# Side-chain swaps in a nanobody against a Staphylococcus YolD-like family protein

Target, the Staphylococcus YolD-like family protein: MIPEKYERLEQYIQGQNKIEKPLLSEDQIENINDTLASKMIDNTLAKIQYFANGYIKSVQGIIHKVDTLDSVLYIYTDDVLMPVKLTDIYNIE

Starting nanobody, numbered sequentially along the chain: QLQLVESGGGLVQAGGSMRLSCAASRNIDTSVMGWHRQAPGKQRELVAKIYRDEPDYADSVKGRFTISRDNTKNTVYLQMNSLKVEDTAVYYCAARVPLNPGPYWGQGTQVTVSS

All structures and binding effects here were computed, and experiments might show something different.

## D29→F

The binder's D29, in CDR1, rested against target I41. Swapping it for phenylalanine was predicted to improve binding over the starting design, and the variant became the baseline. F29 reached target M40 as well as I41, although binder N100 lost its hydrogen bond to target N33. An aromatic ring probably suited this nonpolar patch better than a carboxylate.

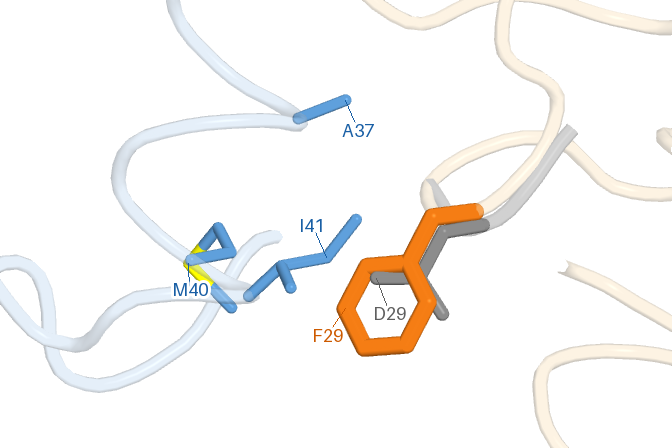
D29→F beside target A37, M40 and I41, with the old side chain gray, the new one orange and target residues blue. Only one of the repeated predictions is pictured each time, with dashes for its possible hydrogen bonds; a bond that most other predictions lack is treated as absent in the text.

## F29→Y, P98→V and L99→T

Binder F29 touched target M40 and I41. In CDR3, P98 met target L36, V66 and L86, while L99 met I32, N33 and I89. Together the swaps were expected to reduce affinity sharply. No reliable binding geometry emerged, but threonine may have been too short and polar to replace leucine.

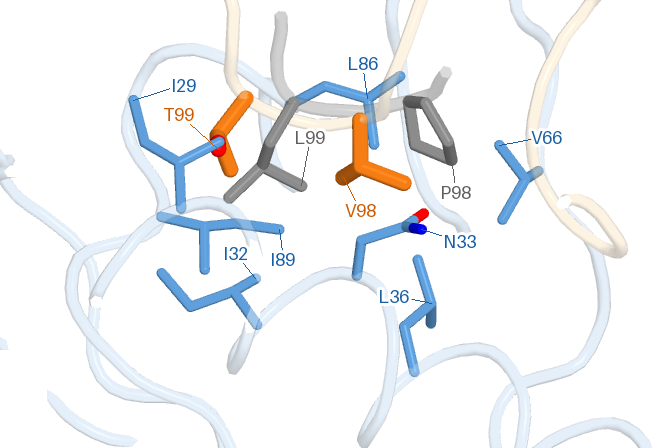
P98→V and L99→T near target I32, N33, L36, V66, L86 and I89.

## R52→L, N100→D and Y104→W

Binder R52 grazed target M40, N100 grazed target I29, and Y104 had no lasting partner. Predicted binding was essentially unchanged, so the baseline stayed. D100 only brushed target I29 and N33, and neither L52 nor W104 held a contact, suggesting peripheral positions.

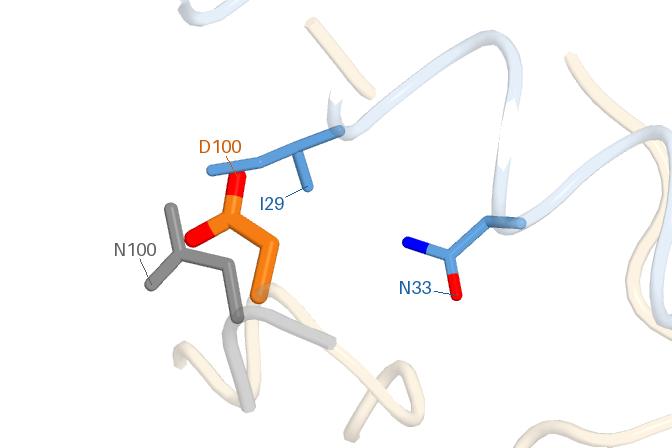
N100→D beside target I29 and N33.

## R26→D and F29→Y

In CDR1, R26 formed salt bridges with target E30 and D34, and F29 covered target M40 and I41. This pair was predicted to impair binding. Y29 kept both partners, but D26 placed a negative charge beside the two acids, making repulsion the likelier cause. Binder N27 also left target A37, while N100 regained its bond to target N33.

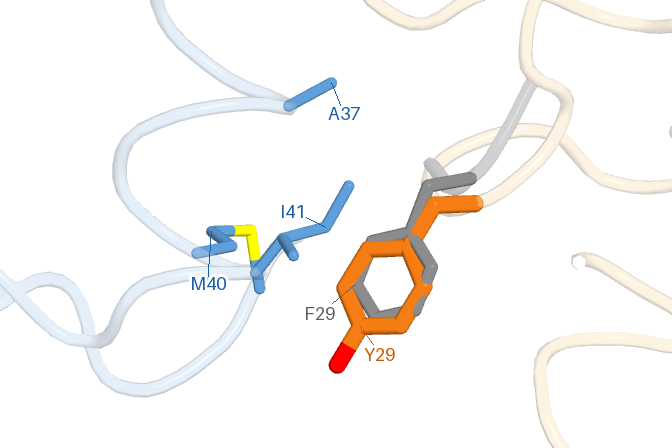
F29→Y beside target A37, M40 and I41.

## R52→G

R52, in CDR2, made only glancing contact with target M40. Removing its side chain left expected affinity about level, and the swap was not kept. G52 had no stable partner, while binder Y51 gained packing and a hydrogen bond with target T68. The arginine appeared dispensable.

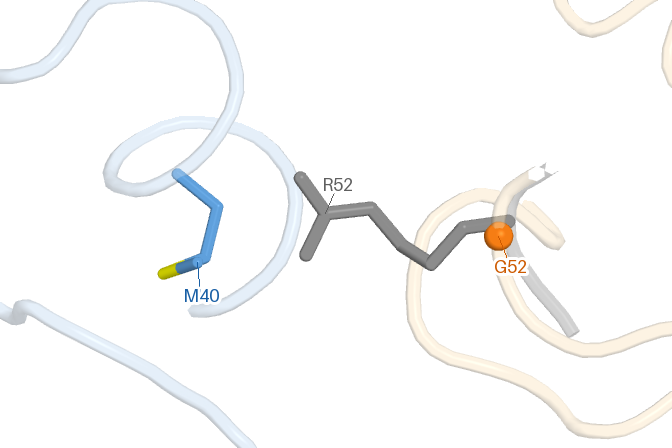
R52→G near target M40.

## P98→Y

Binder P98 sat among target L36, V66 and L86. Tyrosine here was predicted to impair binding severely. The nanobody could not be placed with confidence; the large ring may not have fitted, or the loop may have needed proline's rigidity.

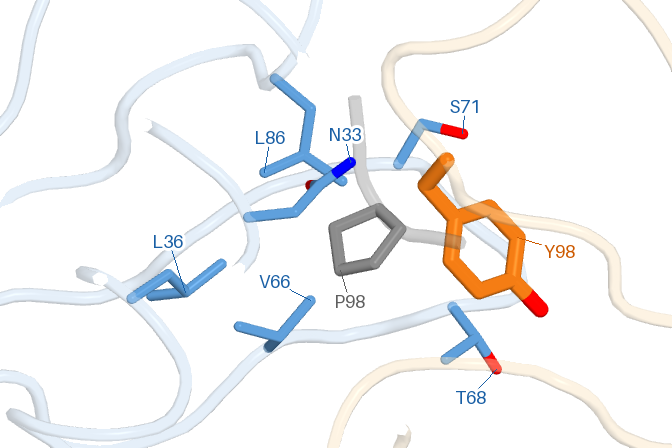
P98→Y among target L36, V66, T68 and L86.

## T30→L and L99→D

Binder T30 touched target A37 and made a backbone hydrogen bond to T68. Binder L99 lay against target I32, N33 and I89, with a backbone bond to N33. The variant was expected to reduce affinity greatly, and its geometry was uncertain. Burying an aspartate among isoleucines was a plausible cost, though T30→L could have contributed.

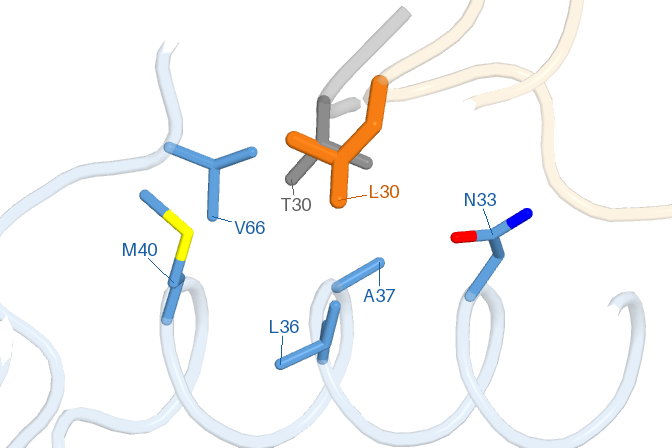
T30→L near target L36, A37, M40 and V66.

## N27→V, Y51→A and L99→K

Binder N27 touched target A37, Y51 hydrogen-bonded to the target V66 backbone, and L99 met target I32, N33 and I89. A large loss of affinity was predicted. Without a dependable complex the cause remained open, but lysine again put a charge at a largely nonpolar contact, and alanine lacked tyrosine's hydroxyl.

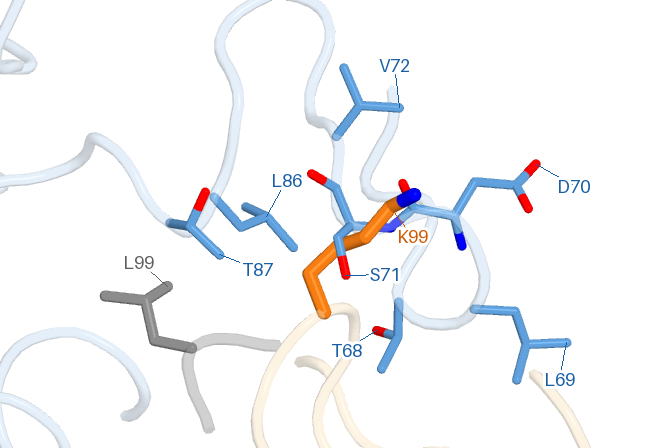
L99→K, with the variant overlaid on the baseline's pose, near target T68, L69, D70, S71 and L86.

## T30→I and Y51→M

Binder T30 lay against target A37, and Y51 bonded to the target V66 backbone. These swaps made little difference to predicted binding and were not retained. I30 spread across target L36, A37, M40 and V66, while M51 met target T68 and L69. The added packing may have offset the lost hydrogen bond, or neither may have mattered much.

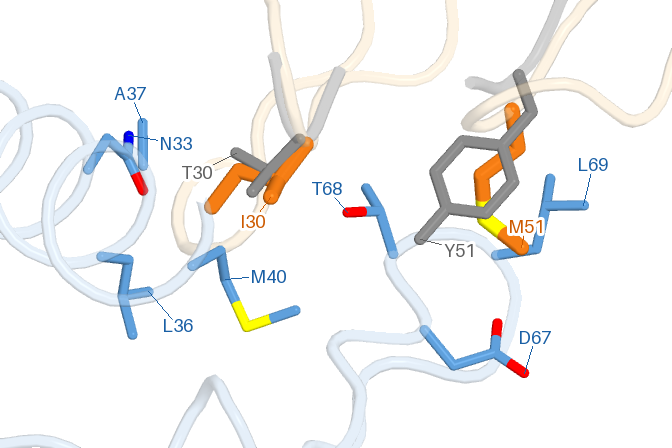
T30→I and Y51→M beside target L36, A37, M40, T68 and L69.

## R26→L and R96→S

Binder R26 paired with target E30 and D34, whereas R96 only skimmed target T68 and L69. Replacing both arginines was expected to reduce affinity. The new contacts could not be assigned reliably. Losing the salt bridges would fit the earlier variant carrying R26→D, although neither isolated position 26.

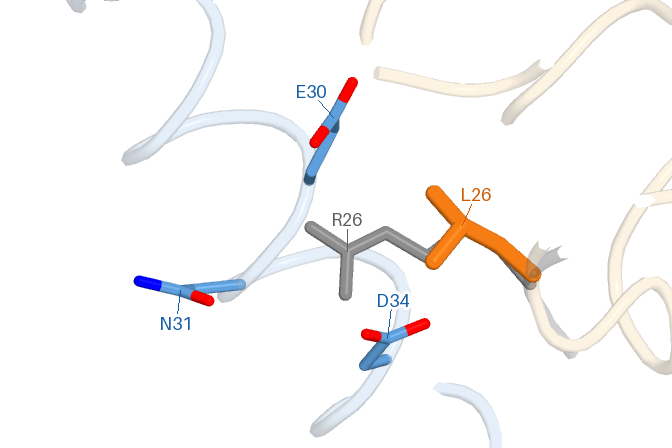
R26→L beside target E30, N31 and D34.

## Y51→E, P98→R and L99→Y

Binder Y51 bonded to target V66, while P98 and L99 covered the target's nonpolar surface around I32, L36, L86 and I89. The combination was predicted to impair binding heavily and gave no trustworthy placement. Charged and polar groups probably matched that surface poorly.

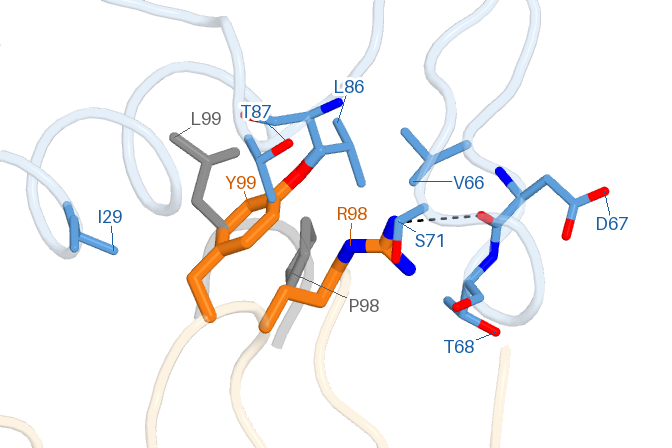
L99→Y and P98→R near target I29, V66, T68 and L86.

## R52→L

Binder R52, at the edge of target M40, became leucine, this time alone. Expected affinity hardly moved, and the baseline stood. L52 brushed target V66, and binder Y51 gained the same target T68 contacts seen with R52→G. Position 52 again seemed to contribute little.

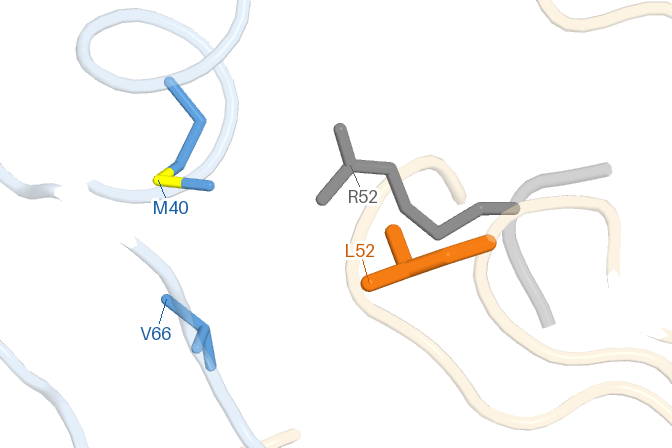
R52→L near target M40 and V66.

## P98→D

Aspartate replaced binder P98, which had nestled against target L36, V66 and L86. This single swap was expected to reduce affinity steeply. No clear binding mode was found. As with tyrosine, losing a compact, rigid, nonpolar residue was the likely problem, perhaps compounded here by charge.

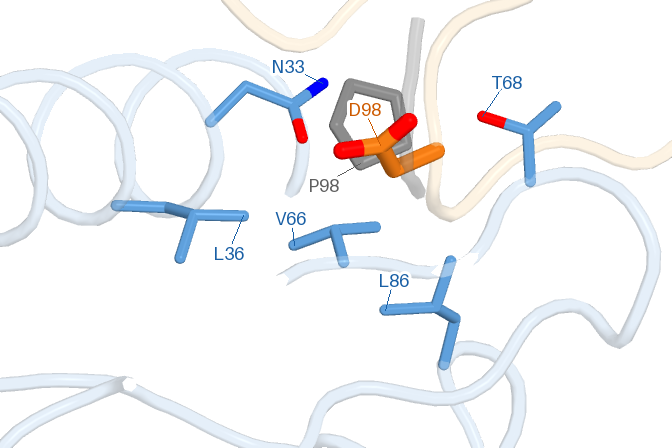
P98→D among target L36, V66, T68 and L86.

## D56→I, V97→P and L99→F

Binder D56 had no stable target contact, V97 touched target N33, and L99 met target I32, N33 and I89. The three swaps were predicted to improve binding, and all entered the baseline.

I56 remained uninvolved, P97 still touched target N33, and F99 added target L36, L86 and I92 to leucine's partners. Neighbouring contacts shifted, including the loss of binder T30's backbone bond to target T68. Either broader packing or a stiffer CDR3 could have helped, and this variant could not separate them.

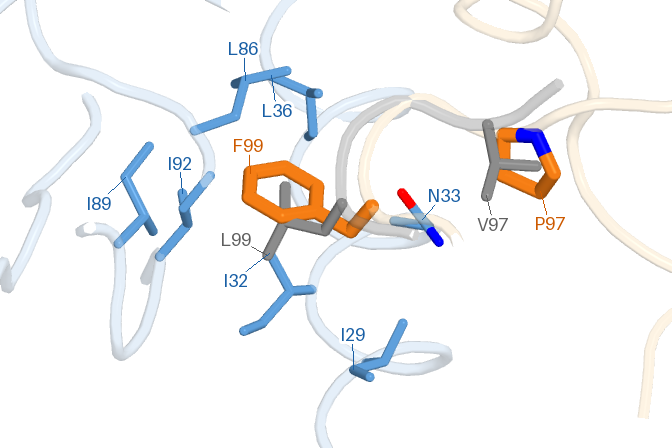
L99→F and V97→P near target I32, N33, L36, L86, I89 and I92.

## N27→I and Y104→I

Binder N27 rested on target A37, and Y104 now grazed target E26 and E30. The two isoleucines were expected to enhance affinity and were carried forward. I27 kept the A37 contact, I104 had no steady partner, and binder N100 recovered its hydrogen bond to target N33. A nonpolar side chain may have matched alanine better, though neither swap was tested alone.

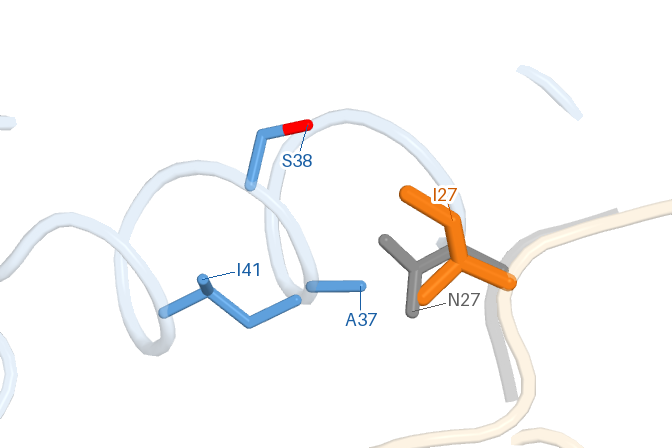
N27→I beside target A37, S38 and I41.

## F29→Y, P97→F and P98→L

In this baseline, binder F29, P97 and P98 touched target I41, N33 and L36, respectively. Changing all three was predicted to impair binding drastically, and the complex was poorly defined. Removing both prolines may have loosened CDR3. Since leucine was also nonpolar, position 98 seemed to depend on shape too, although the other swaps clouded that reading.

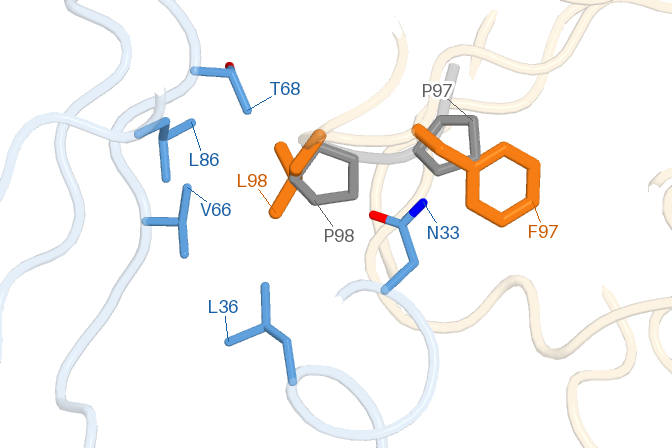
P98→L and P97→F near target N33, L36, V66 and L86.

## I56→D and F99→L

Binder I56 had no lasting target contact, while F99 touched target I32, N33, L36, L86, I89 and I92. Restoring both starting residues was expected to enhance affinity, giving a new baseline.

D56 stayed out of contact, and L99 met target I32 and I89 while keeping the backbone bond to N33. Binder P98 regained target L86, so phenylalanine may have crowded its neighbour. The result pointed indirectly to V97→P as the useful part of the earlier triple swap.

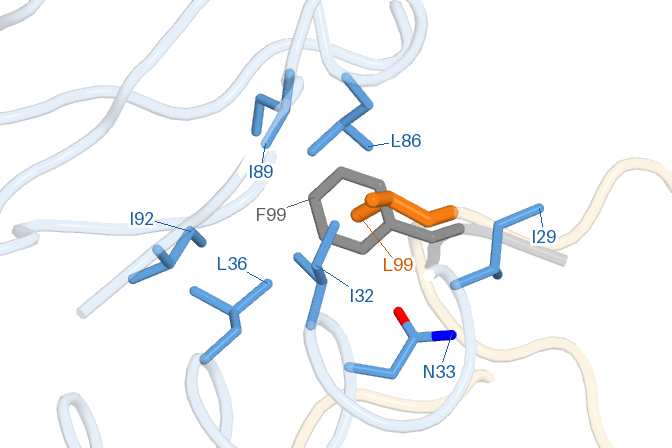
F99→L among target I32, N33, L36, L86, I89 and I92.

## F29→V

Binder F29 lay across target M40 and I41. With valine, predicted binding was much the same, so phenylalanine stayed. V29 met target A37 and I41, binder I27 also reached I41, and T30 regained its backbone bond to target T68. Meanwhile, binder T30 and L99 lost target A37 and I89, respectively. A smaller nonpolar residue apparently sufficed.

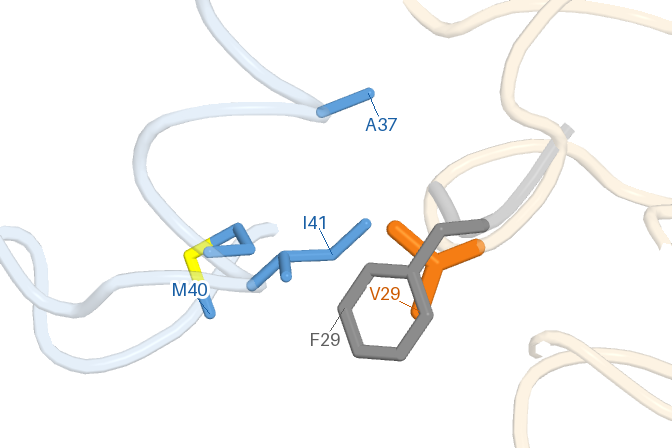
F29→V beside target A37, M40 and I41.

## The design with N27→I, D29→F and V97→P

The best design overall carried these three swaps and was predicted to bind far better than the start.

Final sequence: QLQLVESGGGLVQAGGSMRLSCAASRIIFTSVMGWHRQAPGKQRELVAKIYRDEPDYADSVKGRFTISRDNTKNTVYLQMNSLKVEDTAVYYCAARPPLNPGPIWGQGTQVTVSS

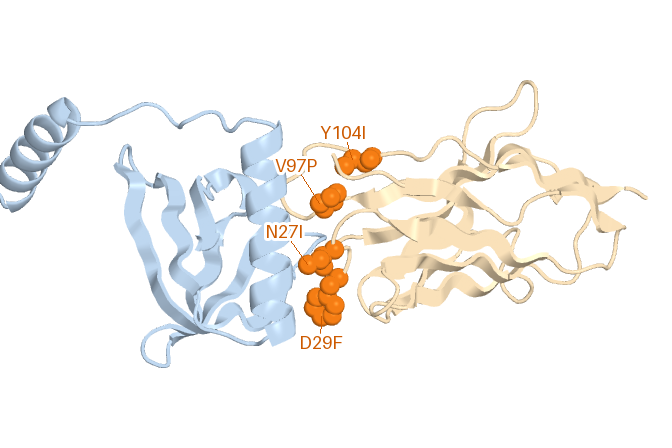
The whole final complex, with the target pale blue, the binder pale orange and side chains that differ from the start as orange spheres.

## What the predictions favored

In CDR3, the predictions favored P97 against target N33, P98 against target L36 and L86, and L99 against target I32 and I89, with its backbone bonded to N33. Phenylalanine was tolerated at binder position 99, but its wider contacts brought no evident advantage.

In CDR1, they favored a positive R26 facing target E30 and D34, and nonpolar residues at 27 and 29 along target A37, M40 and I41. Phenylalanine and valine served about equally at 29. Binder position 52 was permissive, and 30 and 51 accepted a nonpolar pair without gain.

The predictions argued against an acid at binder position 26 or 29, a polar or charged residue at 99, and any tested replacement of P98. The evidence for 26 and 99 came only from combined swaps, whereas changing P98 alone was enough to reduce expected affinity sharply.